The target is a bacterial polyketide cyclase.

Target sequence: MASIVREIIVDAPPESVWATVGDFAGGAQRIAPGVFVDCRVEEGDVRALMFADGKIVRERLIARDEQSRRIVWGWLGDEVTHDNTSMQVFAEGEGRSRLVWIHDTLPDELGAWLAAAMDHLVPVFQQTLATEAKPT

Starting nanobody, numbered sequentially rather than by an antibody scheme: EVQLVESGGGLVQPGGSLRLSCAASGFTISDYEMSWVRQAPGKGLEWIGRIEKDGKTKYNPSLQSLVTISRDNSKNTLYLQMNSLRAEDTATYYCARGFSGIGFLDYWGQGTTVTVSS

Co-folded model of the target and the binder:
């Protein structure tokens, strides 16, 4: 199983970061507005996300816990036999947050380009989440 | 270094036609999926269409009767033909390169502005 972890320090308080990250229906477009151009919620706790190139991916919500500020979903693609994607928000102090983003995915061959895609998105998430927190 | 430069935007009257160009450098466009995307003032991004490595095209269903995507591999250039233009087609038009077979666009041009006005 490919297991890929990224930690992102965000200049925003945990409550603010979680308000975006924990919103399964609307958070993806807000966190990555140049990446996703549409999001529709379907039955069965599924979201259909449209990329800027018109391709659609579907993801099922697995778990959401307000107290731990953790959300988990799974990518529902024919190329994937298993996926658990989680985001969890921790206080980092001084009005900052630590966002922990994990992909646990099969088959293992997906790991290299998942890691590259995640690395491409880290600065996008960092900037967008800080901007959404300010001004309040 | 990967670069995409759009051109051919400008002022056009309603009902008119316009052809946009996207000159690519630093890579061969036929090795990648390429997309056209637009953004109207105050609106979000709207996908127009893409051309796949094998030359097949896919379009936004709401636009498919109005647009045609083509490429000239010898000039390393992508094209967008737009017909029967309306005021709502006023936007900045971007070309962008597909990232490794997922719907992610990793390099974008600066955009070219099309204004449809009488």
């Amino acid at each position: 199983m490919a297991s890929i972890v990224r930690e992102i320090i965000v200049d925003a308080p945990p409550e603010s970061v979680w308000a975006t990250v924990g919103d399964f229906a609307g958070g993806a477009q807000r966190i990555a507005p140049g990446v996703f151009v549409d999001c529709r919620v379907e039955e069965g706790d599924v979201r259909a996300l449209m990329f800027a190139d018109g391709k659609i991916v579907r993801e099922r919500l697995i778990a959401r816990d307000e107290q731990s500020r953790r959300i988990v979903w799974g990518w529902l693609g024919d190329e994937v036999t298993h996926d658990n994607t989680s985001m969890q928000v921790f206080a980092e102090g001084e009005g900052r947050s630590r966002l922990v983003w994990i992909h646990d995915t099969l088959p293992d061959e997906l790991g290299a380009w998942l890691a590259a895609a995640m690395d491409h998105l880290v600065p996008v998430f960092q900037q967008t989440l800080a901007t959404e927190a300010k001004p309040t | 270094e990967v670069q995409l430069v759009e051109s051919g935007g400008g002022l056009v009257q309603p009902g008119g036609s316009l052809r946009l160009s996207c000159a690519a450098s630093g890579f061969t466009i036929s090795d990648y999926e390429m997309s056209w995307v637009r953004q109207a003032p105050g609106k979000g991004l709207e996908w127009i269409g893409r051309i796949e490595k094998d030359g097949k095209t896919k379009y936004n269903p709401s636009l498919q009767s109005l647009v045609t995507i083509s490429r000239d591999n010898s000039k390393n250039t992508l094209y967008l033909q737009m017909n029967s233009l309306r005021a709502e087609d006023t936007a900045t038009y971007y070309c962008a390169r597909g990232f490794s077979g997922i719907g992610f666009l990793d390099y974008w041009g600066q955009g070219t502005t099309v204004t449809v006005s009488s």

All structures and binding effects described here are computed, not measured.

## Candidate 1: Ile102Thr

Ile102, in the binder's CDR3 loop, rests against Trp113 on a target helix. The prediction for Ile102Thr is that binding goes up, and this candidate becomes the template, the design on which further swaps are made. Threonine keeps the tryptophan contact, and binder Ser100 gains a backbone hydrogen bond to the same residue. A smaller, more polar side chain may let the loop settle against the helix.

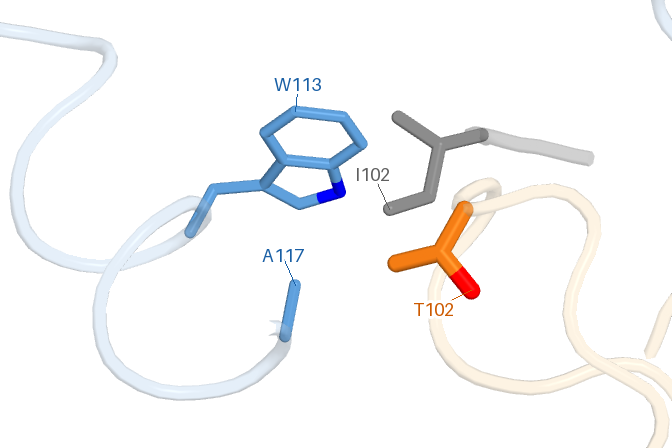
Ile102Thr is shown with the old side chain in gray, the new one in orange, and target Trp113 and Ala117 in blue. These views use one predicted model apiece and draw its polar contacts as dashes; only those that persist from model to model count as bonds in the text.

## Candidate 2: Ser100Thr

This swap adds a methyl group to binder Ser100, which makes the backbone hydrogen bond to target Trp113. The predicted affinity trails that of the template, so serine stays. Thr100 only grazes the tryptophan, and the bond is gone. Branching at the beta carbon, next to the backbone, may disturb the local geometry.

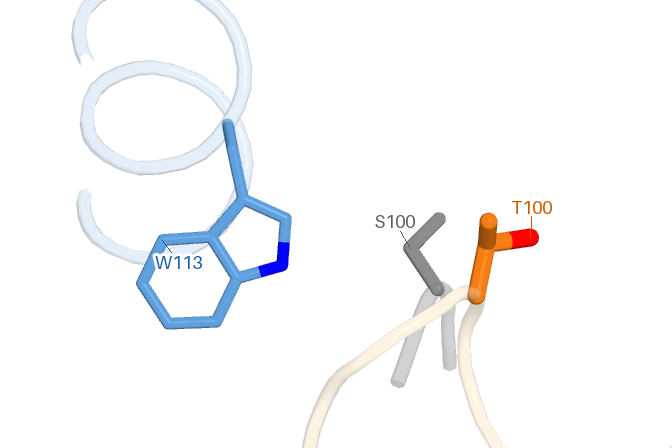
Ser100Thr is shown beside target Trp113.

## Candidate 3: Phe99Gly

Phe99 of CDR3 lies against target Ala116 and His120, and glycine removes its side chain. The expected effect on affinity is strongly detrimental. Position 99 loses steady contact, the Ser100 hydrogen bond disappears, and binder Phe104 parts from target Phe51. The ring probably braces the loop, whereas glycine leaves it flexible.

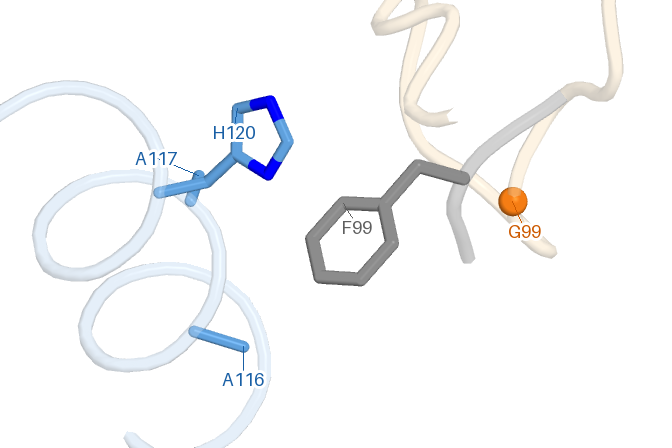
Phe99Gly is shown with target Ala116, Ala117 and His120.

## Candidate 4: Ser100Leu

Leucine now replaces binder Ser100, the hydrogen-bond partner of target Trp113. Here the computed call is that binding is up, and Leu100 joins the template. The backbone bond persists and no new contact appears, so the contacts do not explain the gain. Leucine branches farther from the backbone than threonine, which may be why the bond survives.

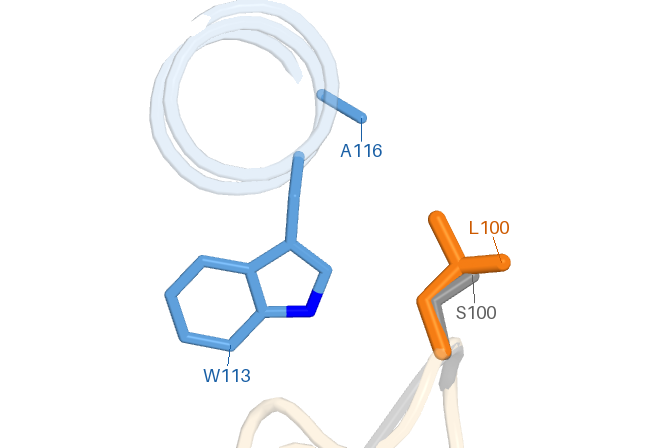
Ser100Leu appears with target Trp113 and Ala116.

## Candidate 5: Phe104Ile

Phe104 of CDR3 occupies a largely hydrophobic patch formed by target Val35, Phe51, Ala117, His120 and Leu121. The modelled affinity conferred by Phe104Ile exceeds that of the template, and the swap is kept.

Isoleucine holds all these contacts except Val35. Binder Thr102 now reaches target Ala117, while binder Phe99 trades target His120 for Ala116. A more compact hydrophobic residue seems to let its neighbours sit better along the helix.

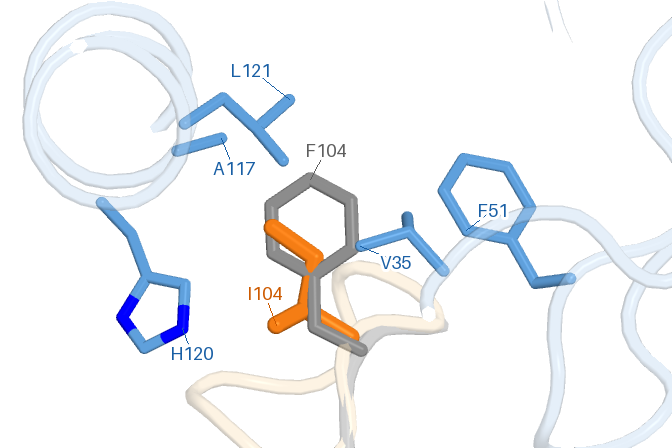
Phe104Ile is shown among target Val35, Phe51, Ala117, His120 and Leu121.

## Candidate 6: Gly103Pro

Gly103 of CDR3 only brushes target Phe51, Ala52, Asp53 and Lys55. The predicted effect of Gly103Pro on affinity is severely detrimental. Proline presses against target Phe51, Lys55 and Trp113, and binder Leu45 picks up target Gly34. However, Leu100 loses its hydrogen bond and Thr102 leaves target Ala117. Proline's constrained backbone probably reshapes the loop at a cost the added contacts cannot repay.

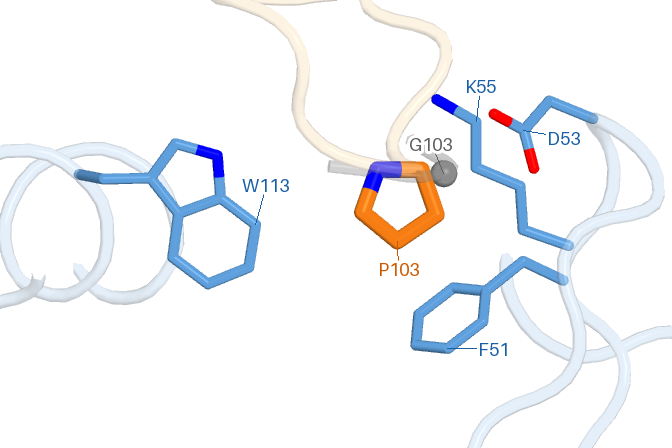
Gly103Pro is shown with target Phe51, Asp53, Lys55 and Trp113.

## Candidate 7: Gly103Tyr

Tyrosine puts a large ring at binder Gly103, which skirts the target's turn from Phe51 to Lys55. The prediction is that binding falls sharply. No reliable bound arrangement emerges, so crowding is a plausible cause but cannot be checked against contacts.

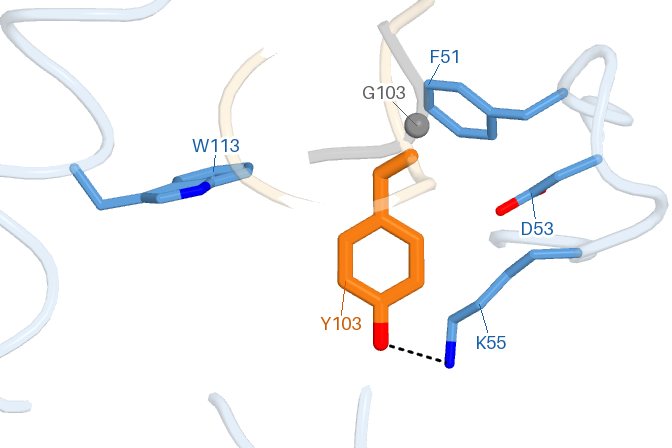
Gly103Tyr appears with target Phe51, Asp53, Lys55 and Trp113.

## Candidate 8: Gly101Ala

Gly101 of CDR3 makes glancing contact with target Lys55 and Trp113. The computed affinity with Gly101Ala roughly equals that of the template, which keeps glycine. Alanine touches the same residues just as lightly, suggesting room for a methyl group but no use for one.

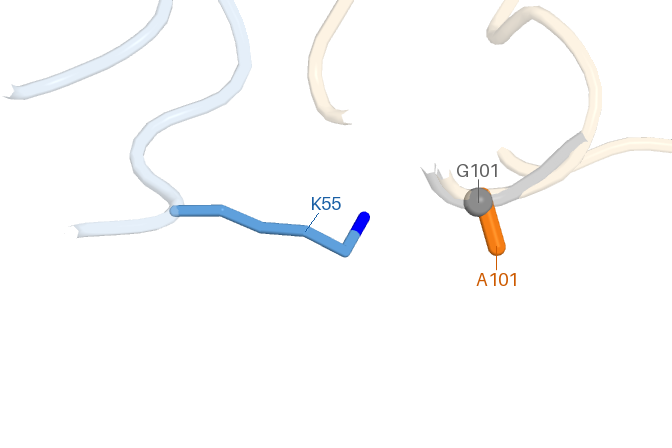
Gly101Ala is shown near target Lys55.

## Candidate 9: Glu33Asp

Glu33, in CDR1, forms a salt bridge with target Lys55 but also lies near the like charge of target Asp53. Essentially no effect on affinity is expected from Glu33Asp, and glutamate stays. The shorter side chain has no stable contact, while binder Gly103 gains a backbone-to-backbone hydrogen bond with Asp53. That bond and the reduced repulsion may offset the lost bridge.

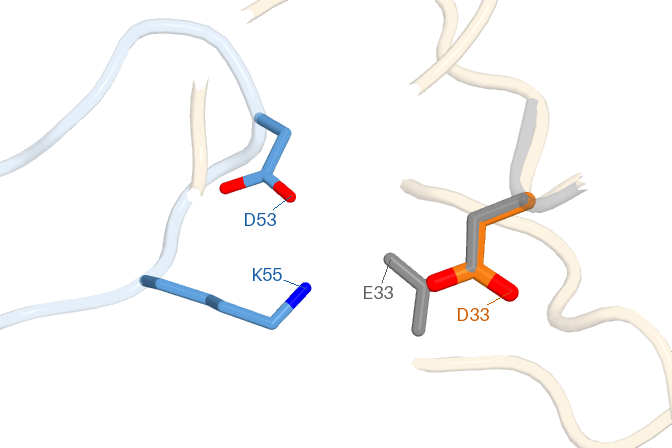
Glu33Asp is shown with target Asp53 and Lys55.

## Candidate 10: Asp106Lys

This swap reverses the charge of CDR3 residue Asp106, which scarcely meets target His120. The computed call is that binding is far down. The variant cannot be placed on the target with confidence, leaving the cause uncertain. Aspartate may help maintain the loop's shape, or a positive charge may be unwelcome here.

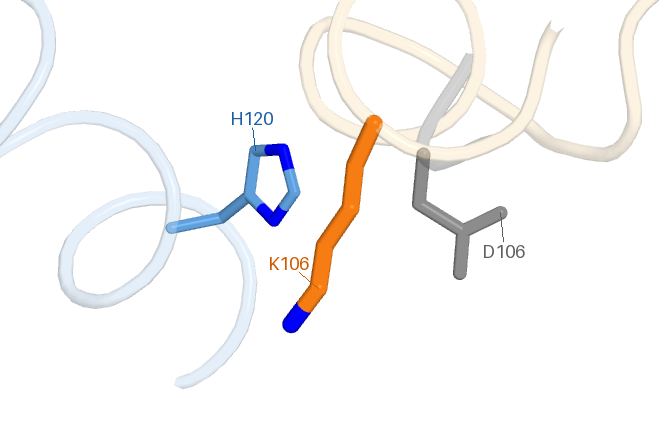
Asp106Lys is laid onto the template's pose beside target His120.

## Candidate 11: Gly103Phe

Phenylalanine replaces binder Gly103, in light contact with target Phe51, Ala52, Asp53 and Lys55. The predicted affinity lags far behind the template's. The ring does find partners in target Phe51, Lys55 and Val57. As with proline, extra contact apparently cannot replace the close fit or backbone freedom of glycine.

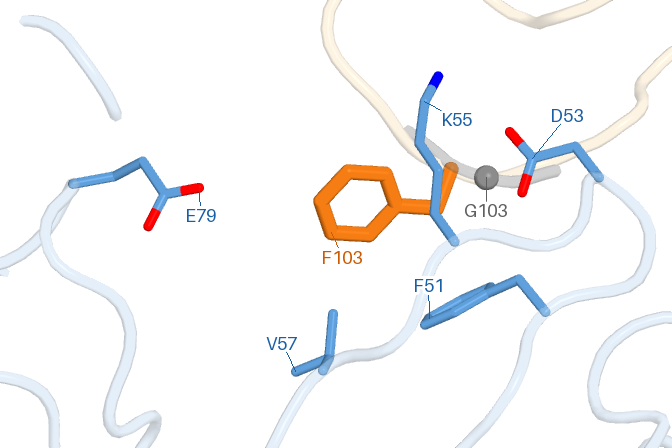
Gly103Phe is shown with target Phe51, Asp53, Lys55, Val57 and Glu79.

## Candidate 12: Thr102Leu

Binder Thr102 sits against target Trp113 and Ala117. The modelled effect of Thr102Leu on affinity is highly detrimental. Leucine keeps both contacts, binder Phe99 regains target His120, and binder Gly101 makes a backbone hydrogen bond to target Lys55, but Ile104 loses target Ala117. Since isoleucine also fares worse than threonine here, a bulky hydrophobic group probably displaces the loop.

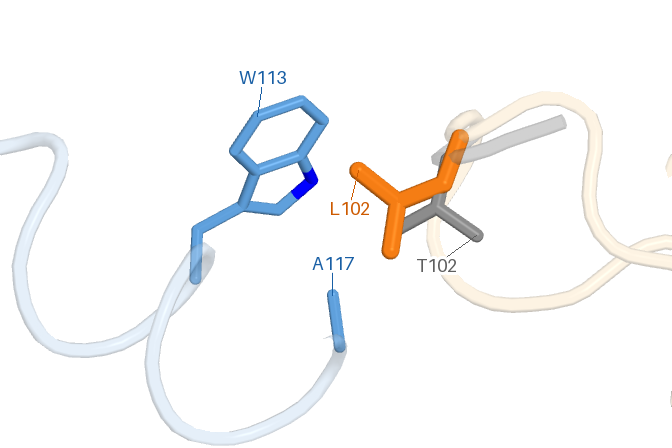
Thr102Leu appears beside target Trp113 and Ala117.

## Candidate 13: Leu105Lys

Leu105 of CDR3 covers Ala52 and Asp53 in a target loop. For Leu105Lys, the prediction is that binding is down. Lysine forms a salt bridge with Asp53 but gives up Ala52. Elsewhere, binder Leu45 gains target Gly34 and Thr102 loses target Ala117. The bridge may not repay the lost nonpolar contact and the cost of stripping water from the charges.

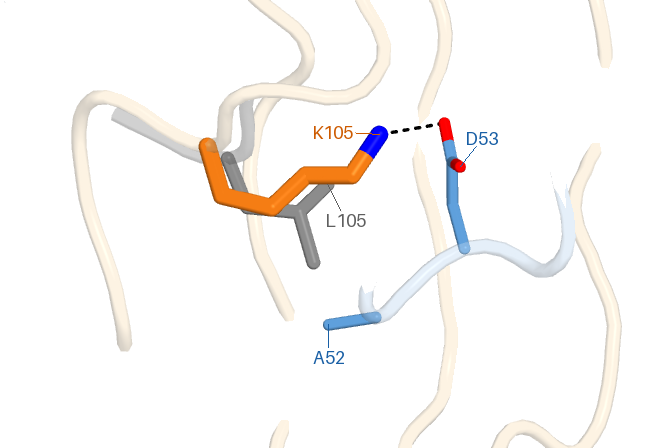
Leu105Lys is shown with target Ala52 and Asp53.

## Candidate 14: Gly103Ile

This swap places a beta-branched side chain at binder Gly103, at the edge of the target's Phe51 to Lys55 turn. The expected affinity falls far short of the template's. Modelling yields no dependable pose, though both bulk and a restricted backbone could contribute.

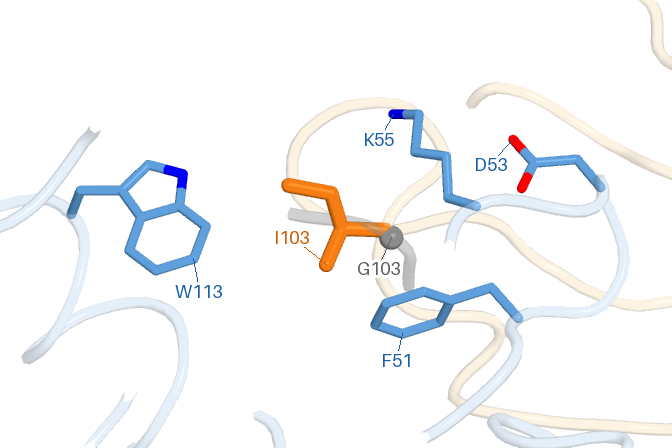
Gly103Ile is shown with target Phe51, Asp53, Lys55 and Trp113.

## Candidate 15: Gly103Gln

Glutamine offers a flexible, polar side chain where binder Gly103 skims the same turn. The predicted effect on affinity is strongly detrimental, again without a trustworthy pose. Polar, aliphatic and aromatic replacements all fare badly, which points to space or backbone shape as the constraint.

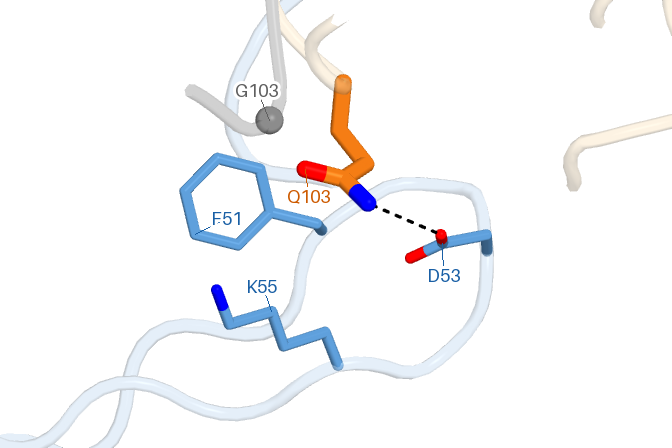
Gly103Gln appears with target Phe51, Asp53 and Lys55.

## Candidate 16: Leu105Ile

Binder Leu105, lying against target Ala52 and Asp53, is swapped for its isomer. The computed call is that binding is about flat, and leucine stays. Isoleucine retains only the Asp53 contact. Losing Ala52 is thus tolerable, which suggests that lysine's penalty owes more to its charge.

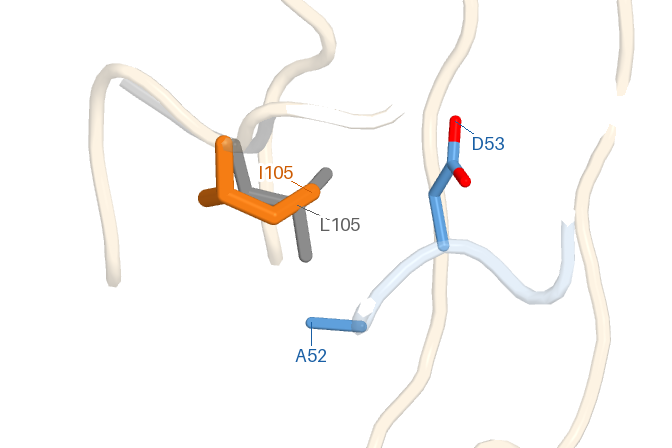
Leu105Ile is shown beside target Ala52 and Asp53.

## Candidate 17: Ile104Leu

Binder Ile104 nestles among target Phe51, Ala117, His120 and Leu121. The predicted affinity conferred by Ile104Leu about matches that of the template, which is unchanged. Leucine keeps these contacts and adds target Val35, while binder Leu45 and Phe99 reach target Gly34 and His120, respectively. The patch appears to accept either aliphatic shape.

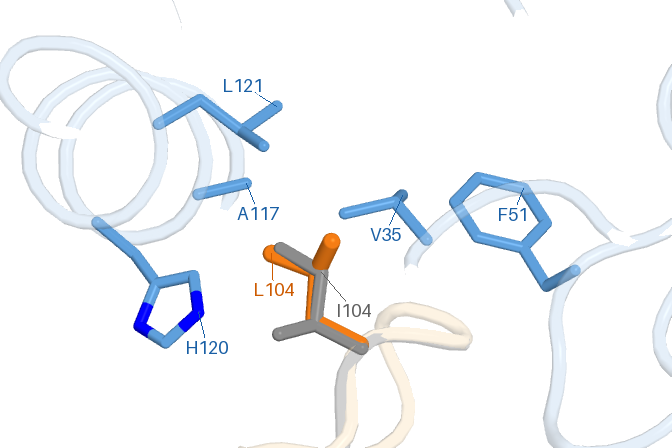
Ile104Leu is shown among target Val35, Phe51, Ala117, His120 and Leu121.

## Candidate 18: Arg50Gln

Arg50, in CDR2, donates a hydrogen bond to the backbone of target Asp53 and lies along target Lys55, a like charge. The expected effect of Arg50Gln on affinity is detrimental, so arginine stays. Glutamine hardly reaches Asp53, binder Glu33 loses its salt bridge, and binder Trp47 leaves target Ala52, although Gly103 gains a backbone bond with Asp53. Arginine probably organizes this region well enough to outweigh the repulsion.

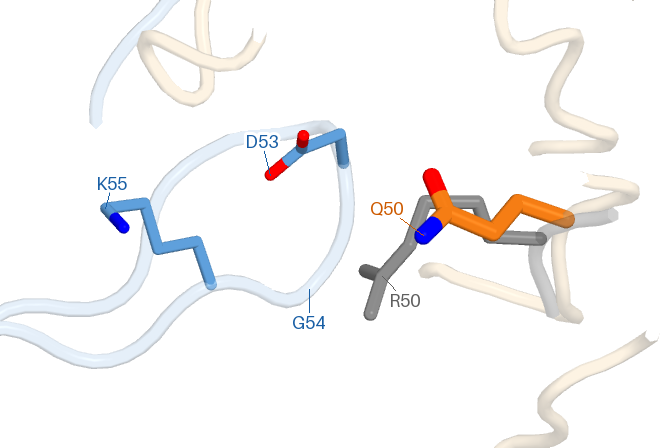
Arg50Gln is shown with target Asp53, Gly54 and Lys55.

## What the target wants

The best design is candidate 5, which carries Ile102Thr, Ser100Leu and Phe104Ile. Its interface is modelled with confidence, and it is predicted to bind far better than the start.

Final sequence: EVQLVESGGGLVQPGGSLRLSCAASGFTISDYEMSWVRQAPGKGLEWIGRIEKDGKTKYNPSLQSLVTISRDNSKNTLYLQMNSLRAEDTATYYCARGFLGTGILDYWGQGTTVTVSS

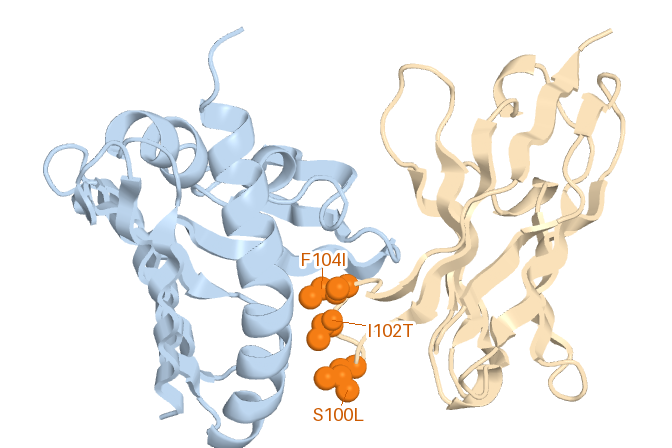
The final complex shows the target in pale blue, the binder in pale orange, and side chains that differ from the start as orange spheres.

The predictions favor a CDR3 that fits closely along the target helix from Trp113 to Leu121. In the binder, this means phenylalanine at 99, leucine rather than serine or threonine at 100, the small polar threonine at 102, and isoleucine or leucine at 104 for the hydrophobic patch.

Around the target's Ala52 to Lys55 segment, they favor Arg50, Gly103 and an aliphatic residue at 105. Framework Trp47 and Trp108 also meet this segment, and Leu45 meets target Val37, though none of these is varied. Aspartate at 33 and alanine at 101 are tolerated without benefit.

The predictions argue against removing the ring at 99, adding bulk at 102, replacing Gly103, shortening Arg50 to glutamine, or placing lysine at 105 or 106. Preserving the loop's fit appears to matter more than adding contacts.